Student: The target is ECF RNA polymerase sigma factor SigL from Mycobacterium tuberculosis: MARVSGAAAAEAALMRALYDEHAAVLWRYALRLTGDAAQAEDVVQETLLRAWQHPEVIGDTARPARAWLFTVARNMIIDERRSARFRNVVGSTDQSGTPEQSTPDEVNAALDRLLIADALAQLSAEHRAVIQRSYYRGWSTAQIATDLGIAEGTVKSRLHYAVRALRLTLQELGVTR

The starting binder is: SSPEEDSERLEELLEEIKDALEDGNPLRAIVALLEFFEVVEDSPGDVDEFIEDALEIGLGLIEGVSDEEIKDLVQIVIDLIKDEQEEKEEERNQ

In silico complex, binder last:
């Protein structure tokens, strides 16, 4: 007869809760960065396992652990890309046929661009309209106001709220401090 | 919040931006700069000295980053901080 202890049941419940709360967001993030659903699933599972091993990170309801989770997932993706490249390059000198520009700094920059793009896509339509015109087109607040048919003061206030929303979203997606 | 609390937070954020630049982590620097703007915006006190420091650091961040999209985002935040400084100066001169 199998016996389930209270500690084992509590550990299983914690892991289920972590999965239910975080897995979908982590999977979307990992899928966007890897382009590979199976790799994304592996990243999610390993990230949540590490969170389970660090319960002090998860127990703070006033400070969600999501930023820590995204940092861990991002680092796994960087490390896996580096390892896969080494496996592919193990052959002889025949690596000269393709450009090999993926350094850790280049991978980090590419991931940072994807993270910014994702955070911008999560903005409200009003916030996105003003920040995209400022961000992608380099327009002044007066130029944005003319294009949108609104007062320049309204553009300024929307930019202020859009910046606040962008910061909060970036922090939720794993950019800490 | 009190002016002393705002000043302490602004100093902390300036150090976080500098640390992120030294670490080669421009996105962390941007997040700290965004929060810096929010503290400046909400502060009733005279924070001009901190603003001038942040503008100097932000220009250094632009020079130290090769990605044009990241540079553009930093420039947006710099422009917002300058606009807020001008608004605070106009309010004081009423």
């Amino acid at each position: 007869m199998a016996r389930v202890s209270g500690a084992a049941a509590a550990e299983a419940a914690l892991m289920r809760a972590l999965y239910d709360e975080h897995a979908a967001v982590l999977w979307r993030y990992a899928l966007r960065l890897t382009g590979d659903a199976a790799q994304a699933e592996d990243v999610v599972q390993e990230t949540l396992l590490r969170a389970w091993q660090h319960p002090e990170v998860i127990g703070d309801t006033a400070r969600p652990a999501r930023a820590w989770l995204f940092t861990v997932a991002r680092n796994m993706i960087i490390d896996e890309r580096r390892s896969a490249r080494f496996r592919n390059v193990v052959g002889s000198t025949d690596q000269s046929g393709t450009p090999e520009q993926s350094t850790p700094d280049e991978v980090n920059a590419a991931l940072d661009r994807l993270l910014i793009a994702d955070a911008l896509a999560q903005l409200s339509a009003e916030h996105r309209a003003v920040i995209q015109r400022s961000y992608y087109r380099g327009w002044s607040t007066a130029q944005i106001a003319t294009d949108l048919g609104i007062a320049e003061g309204t553009v300024k206030s929307r930019l202020h709220y859009a910046v606040r929303a962008l910061r909060l979203t970036l922090q939720e997606l794993g950019v800490t401090r | 919040s009190s002016p002393e609390e705002d000043s302490e937070r602004l100093e902390e954020l300036l150090e976080e931006i500098k640390d992120a630049l030294e670490d080669g982590n421009p996105l962390r620097a941007i997040v700290a700069l965004l929060e810096f703007f929010e503290v400046v915006e909400d502060s009733p006190g005279d924070v001009d000295e901190f603003i001038e420091d942040a503008l100097e650091i932000g220009l250094g961040l632009i020079e130290g980053v090769s990605d044009e999209e990241i540079k553009d985002l930093v420039q947006i935040v710099i422009d917002l901080i300058k606009d807020e400084q001008e608004e605070k100066e106009e309010e004081r001169n009423q």

Tutor: All structures and binding effects here are predicted by a model, not measured in a laboratory.

Student: The first step changes the binder's E to I at position 69 and E to D at position 87. What happens?

Tutor: E69 touches R113 and Y135, and E87 grazes K156; residues numbered above 100 are always the target's. The pair is expected to hurt. I69 keeps the same partners and D87 has none, which leaves the cause unclear.

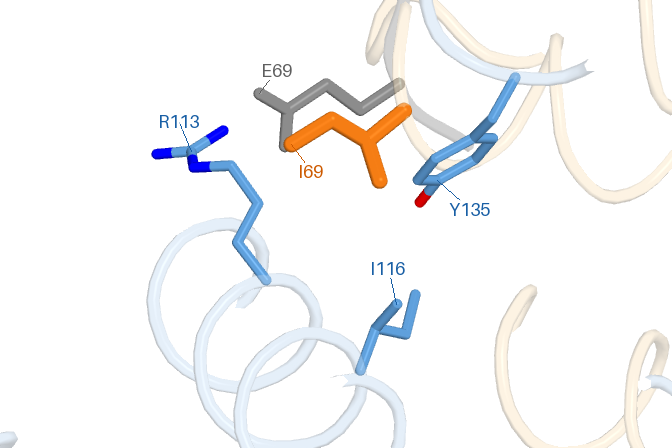
E to I at position 69 near R113, I116 and Y135, with the old side chain gray, the new orange and target residues blue. Only one of the repeated predictions is pictured each time, with dashes for its possible hydrogen bonds; the text follows the consensus of the predictions, so the two can differ.

Student: What about V to W at position 31 and D to E at position 67?

Tutor: V31 sits against L170, Q171 and V175, while D67 forms a salt bridge with R113. Binding is predicted to weaken greatly. No reliable complex emerges, perhaps because tryptophan overfills valine's space.

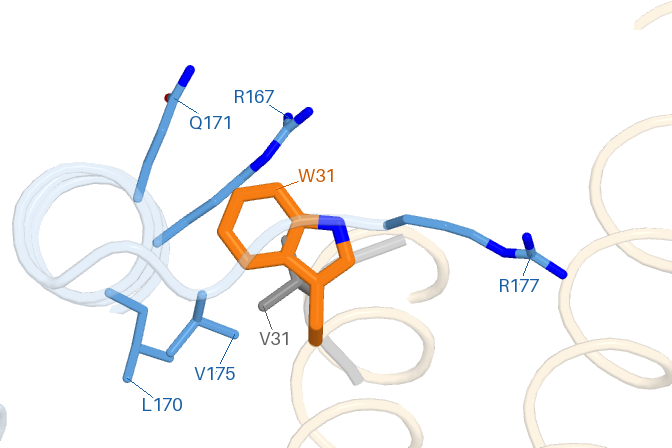
V to W at position 31, beside L170, Q171 and V175.

Student: And D to E at position 42 with E to L at position 69?

Tutor: D42 pairs with R164, and E69 meets R113 and Y135. Predicted binding is essentially unchanged, so the start remains the working design. E42 loses the salt bridge while L69 adds I116, possibly an even trade.

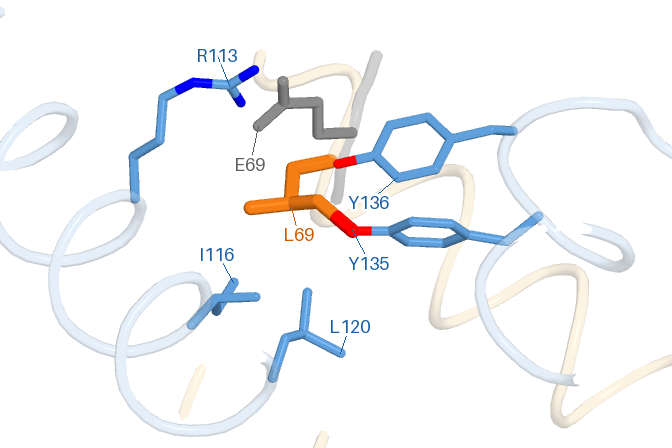
E to L at position 69, near R113, I116 and Y135.

Student: How do D to E at position 19 and R to L at position 28 fare?

Tutor: D19 has no lasting target contact, and R28 only brushes V175, T176 and R177. This step is expected to help and becomes the working design. L28 settles against all three, while E19 just reaches R177. Removing a positive charge near R177 may let the target's tail lie closer.

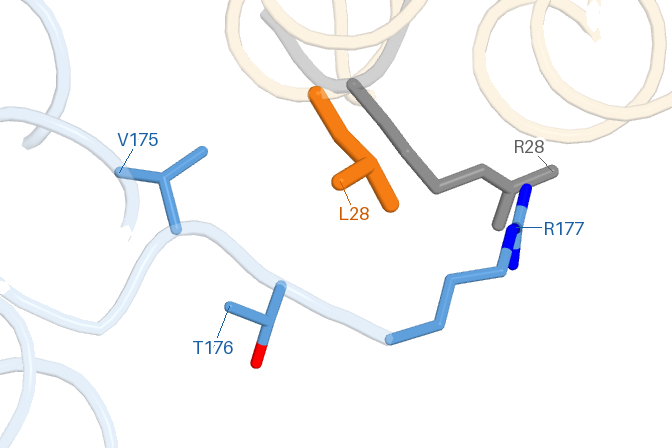
R to L at position 28, with V175, T176 and R177.

Student: Next come L to Y at position 27, E to Y at position 69 and E to H at position 84.

Tutor: L27 nestles among D112, L115, I116, L170 and V175; E69 touches Y135, and E84 skims H160. The set is computed to be highly unfavorable. The binder's placement becomes uncertain, with crowding at position 27 one possible cause.

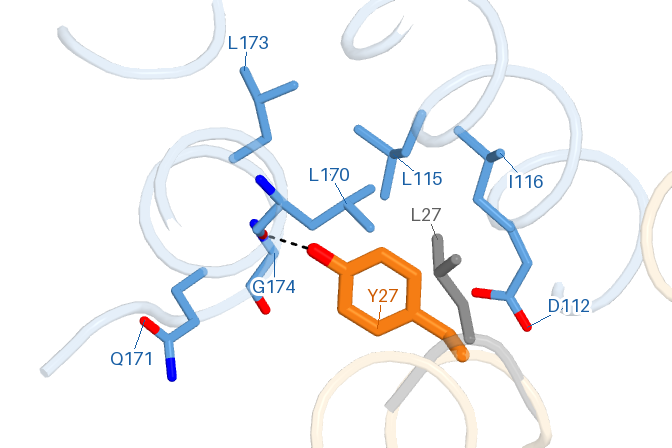
L to Y at position 27, among D112, L115, I116 and L170.

Student: What of L to D at position 55 and E to D at position 68?

Tutor: Neither original residue steadily touches the target. The edits are predicted to weaken binding. The aspartates make no contact either, but L27 loses L170 and I70 loses D112. A charge replacing leucine might disturb the binder's own packing.

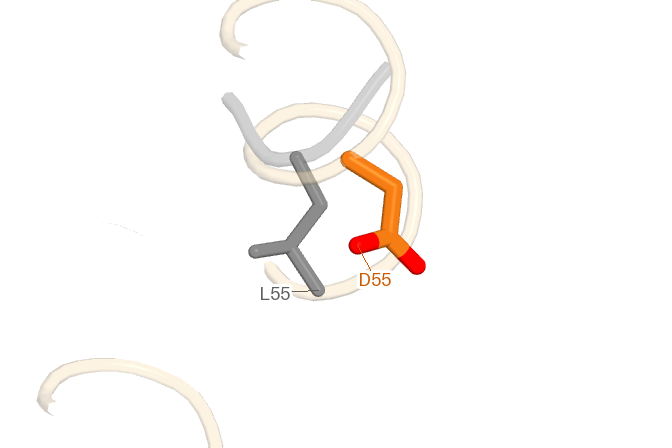
L to D at position 55, with no target residue close enough to draw.

Student: Suppose we change N to K at position 25 and E to D at position 38?

Tutor: N25, in a loop, has no target partner; E38 lies along R164 and R167, pairing with both charges. This is expected to hurt badly. D38 keeps both salt bridges but stops resting against R167, and F37 loses V163. The shorter acid may fit poorly, though K25 could share the blame.

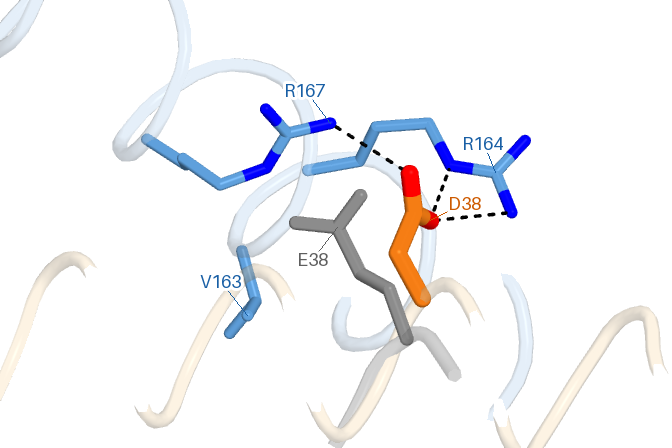
E to D at position 38, near V163, R164 and R167.

Student: How about L to Y at position 34, E to V at position 69 and D to W at position 72?

Tutor: L34 contacts V163 and R167, and the other two touch Y135. The combination is computed to be unfavorable. Y34 hydrogen-bonds to H160 and R164, V69 adds I116, and W72 adds I131. However, the binder shifts and V31 leaves L170 and V175, which may outweigh those gains.

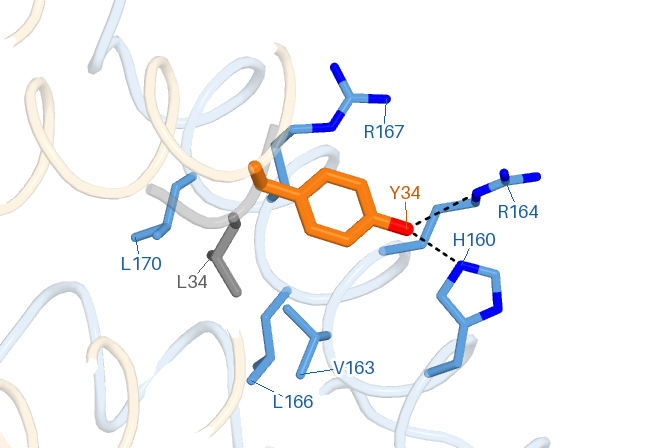
L to Y at position 34, with H160, V163, R164 and R167.

Student: And D to T at position 23, L to W at position 27 and E to D at position 41?

Tutor: D23 grazes R177, L27 occupies the pocket by L115 and I116, and E41 hydrogen-bonds to H160. Binding is predicted to weaken sharply. There is no dependable arrangement to inspect, but tryptophan, like tyrosine, may be too big for that pocket.

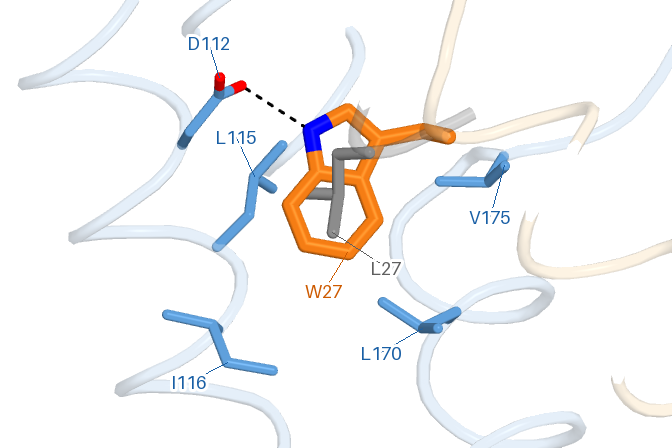
L to W at position 27, among L115, I116, L170 and V175.

Student: What follows from E to D at position 16, E to Q at position 38 and E to V at position 41?

Tutor: E16 brushes R177, E38 pairs with R164 and R167, and E41 bonds to H160. Together the edits are expected to hurt. D16 gains a salt bridge to R177, V41 still touches H160, and Q38 bonds to H160's backbone. Losing the bridges from positions 38 and 42 plausibly costs more.

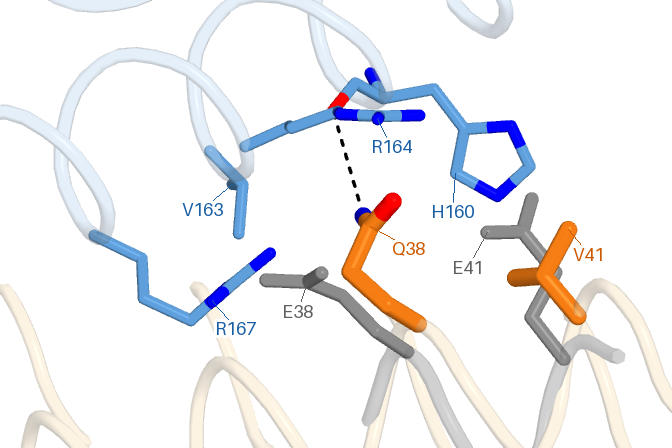
E to Q at position 38 and E to V at position 41, near H160, R164 and R167.

Student: Then F to L at position 37 with D to V at position 67?

Tutor: F37 leans on H160 and V163, and D67 pairs with R113. This step is computed to be very unfavorable. It yields no trustworthy complex; losing the ring, the charge or both could be responsible.

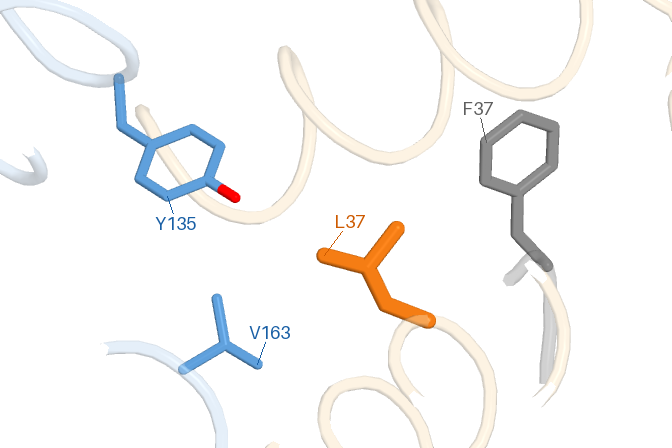
F to L at position 37, near Y135 and V163, with the old binder overlaid on the new pose.

Student: Take L to I at position 28, D to R at position 42 and I to V at position 76.

Tutor: L28 covers V175 through R177, D42 pairs with R164, and I76 meets S134 and Y135. The trio is predicted to strengthen binding slightly and is carried forward. I28 lets go of V175, R42 has no steady partner, and V76 keeps both neighbors, so the contacts don't explain the gain.

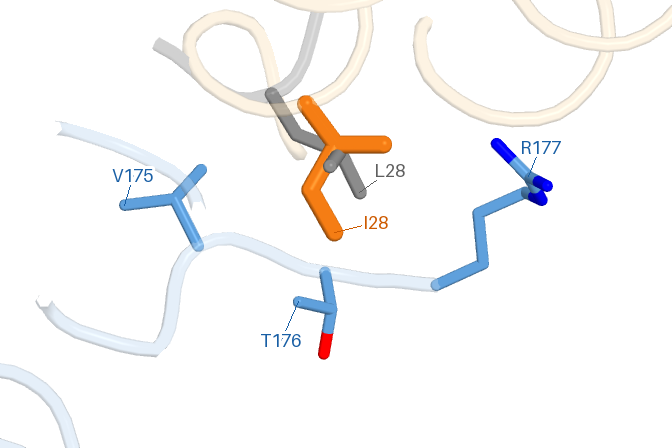
L to I at position 28, beside V175, T176 and R177.

Student: What about L to S at position 34, E to S at position 41 and L to W at position 80?

Tutor: L34 rests against V163, L166 and R167, E41 against H160, and L80 against L159. These edits are expected to hurt severely. The binder finds no convincing placement, perhaps because serine strips away central hydrophobic contact or tryptophan crowds L159.

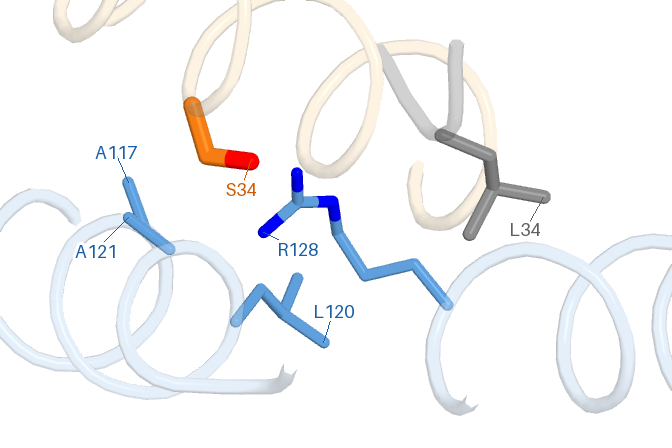
L to S at position 34, near A117, L120 and A121, with the old binder overlaid on the new pose.

Student: And E to V at position 41 with V to W at position 76?

Tutor: E41 bonds to H160, while V76 touches S134 and Y135. Binding is predicted to strengthen greatly, making this the working design. W76 extends to I131 and hydrogen-bonds to S134, V41 stays against H160, and E69 gains a salt bridge to R113. The broad ring probably fills spare room, though neither edit appears alone.

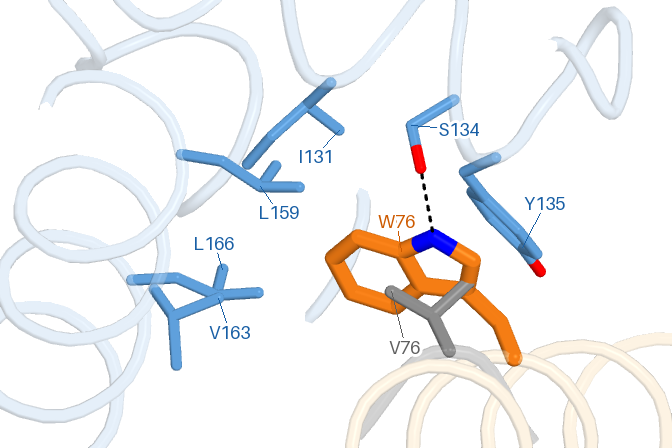
V to W at position 76, with I131, S134 and Y135.

Student: How do L to I at position 27 and D to I at position 53 compare?

Tutor: L27 contacts D112, L115, I116 and V175; D53 is off the interface. The computed effect is about neutral, so the working design stands. I27 keeps the same partners, suggesting that a similarly sized hydrophobe suffices, and I53 stays out of contact.

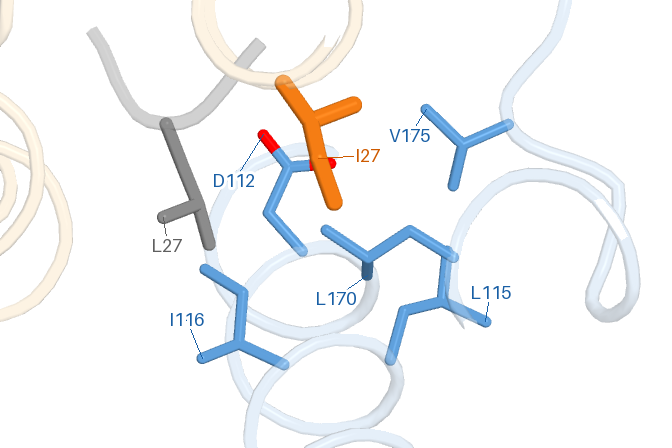
L to I at position 27, among D112, L115, I116 and V175.

Student: What of L to A at position 27 and I to R at position 28?

Tutor: L27 fills that same pocket, and I28 lies against T176 and R177. The pair is computed to be unfavorable. A27 retains only D112, and R28 only T176. Alanine likely leaves a gap, and arginine may repel R177.

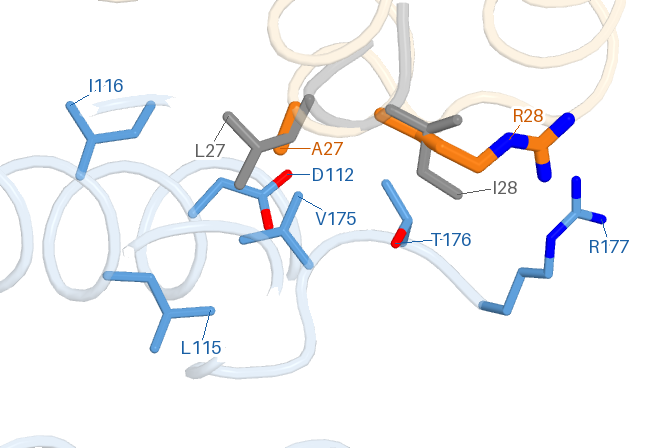
L to A at position 27 and I to R at position 28, near D112, I116, T176 and R177.

Student: Consider L to Q at position 27, D to Y at position 72 and L to F at position 73.

Tutor: L27 sits in its pocket, D72 touches Y135, and L73 meets I116 and Y135. This is expected to hurt, though with some doubt. Y72 bonds to Y135's backbone and F73 adds L166, but Q27 keeps only V175. A polar amide may suit that largely oily pocket poorly.

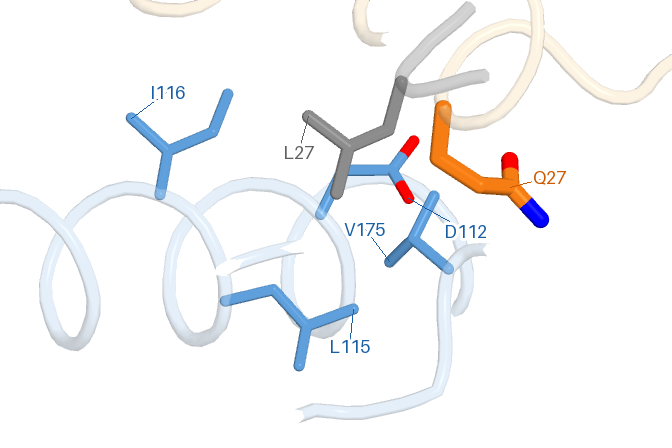
L to Q at position 27, with D112, L115, I116 and V175.

Student: And V to M at position 41, D to Q at position 72 and W to F at position 76?

Tutor: V41 touches H160, D72 touches Y135, and W76 spans I131, S134 and Y135. The step is predicted to weaken binding. All three keep their neighbors, but F76 cannot hydrogen-bond to S134, and E69's bridge to R113 disappears. Either loss could matter.

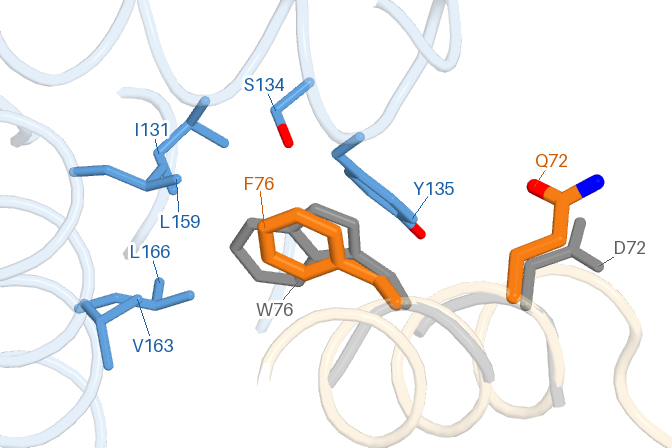
W to F at position 76 and D to Q at position 72, near I131, S134 and Y135.

Student: Which design is best overall?

Tutor: The working design carrying E19, I28, V41, R42 and W76, predicted to bind far more strongly than the start: SSPEEDSERLEELLEEIKEALEDGNPLIAIVALLEFFEVVVRSPGDVDEFIEDALEIGLGLIEGVSDEEIKDLVQWVIDLIKDEQEEKEEERNQ

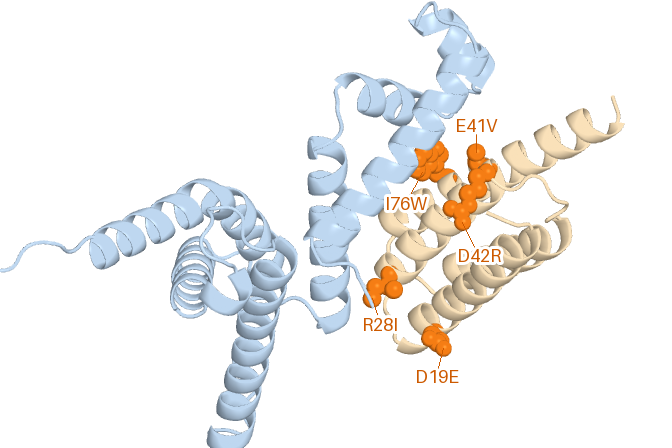
The whole final complex, target pale blue and binder pale orange, with side chains that differ from the start as orange spheres.

Student: So what does this target want from a binder?

Tutor: Since the edits come in groups, individual preferences are inferences. On the binder's second helix, the predictions favor a hydrophobic face: leucine or isoleucine at position 27 against L115 and I116, the same at position 28 along the target's tail, compact V31 by L170, and L34 and F37 over V163. Valine suits position 41, beside H160. On the fourth helix, they favor L73 against Y135 and tryptophan at position 76, offering both a broad surface and a hydrogen bond to S134.

They also favor keeping acids opposite the target's arginines: E38 for R164 and R167, and D67 for R113. They argue against large rings at positions 27 and 31, small or polar residues at 27 and 34, arginine at 28, and shortening or neutralizing E38.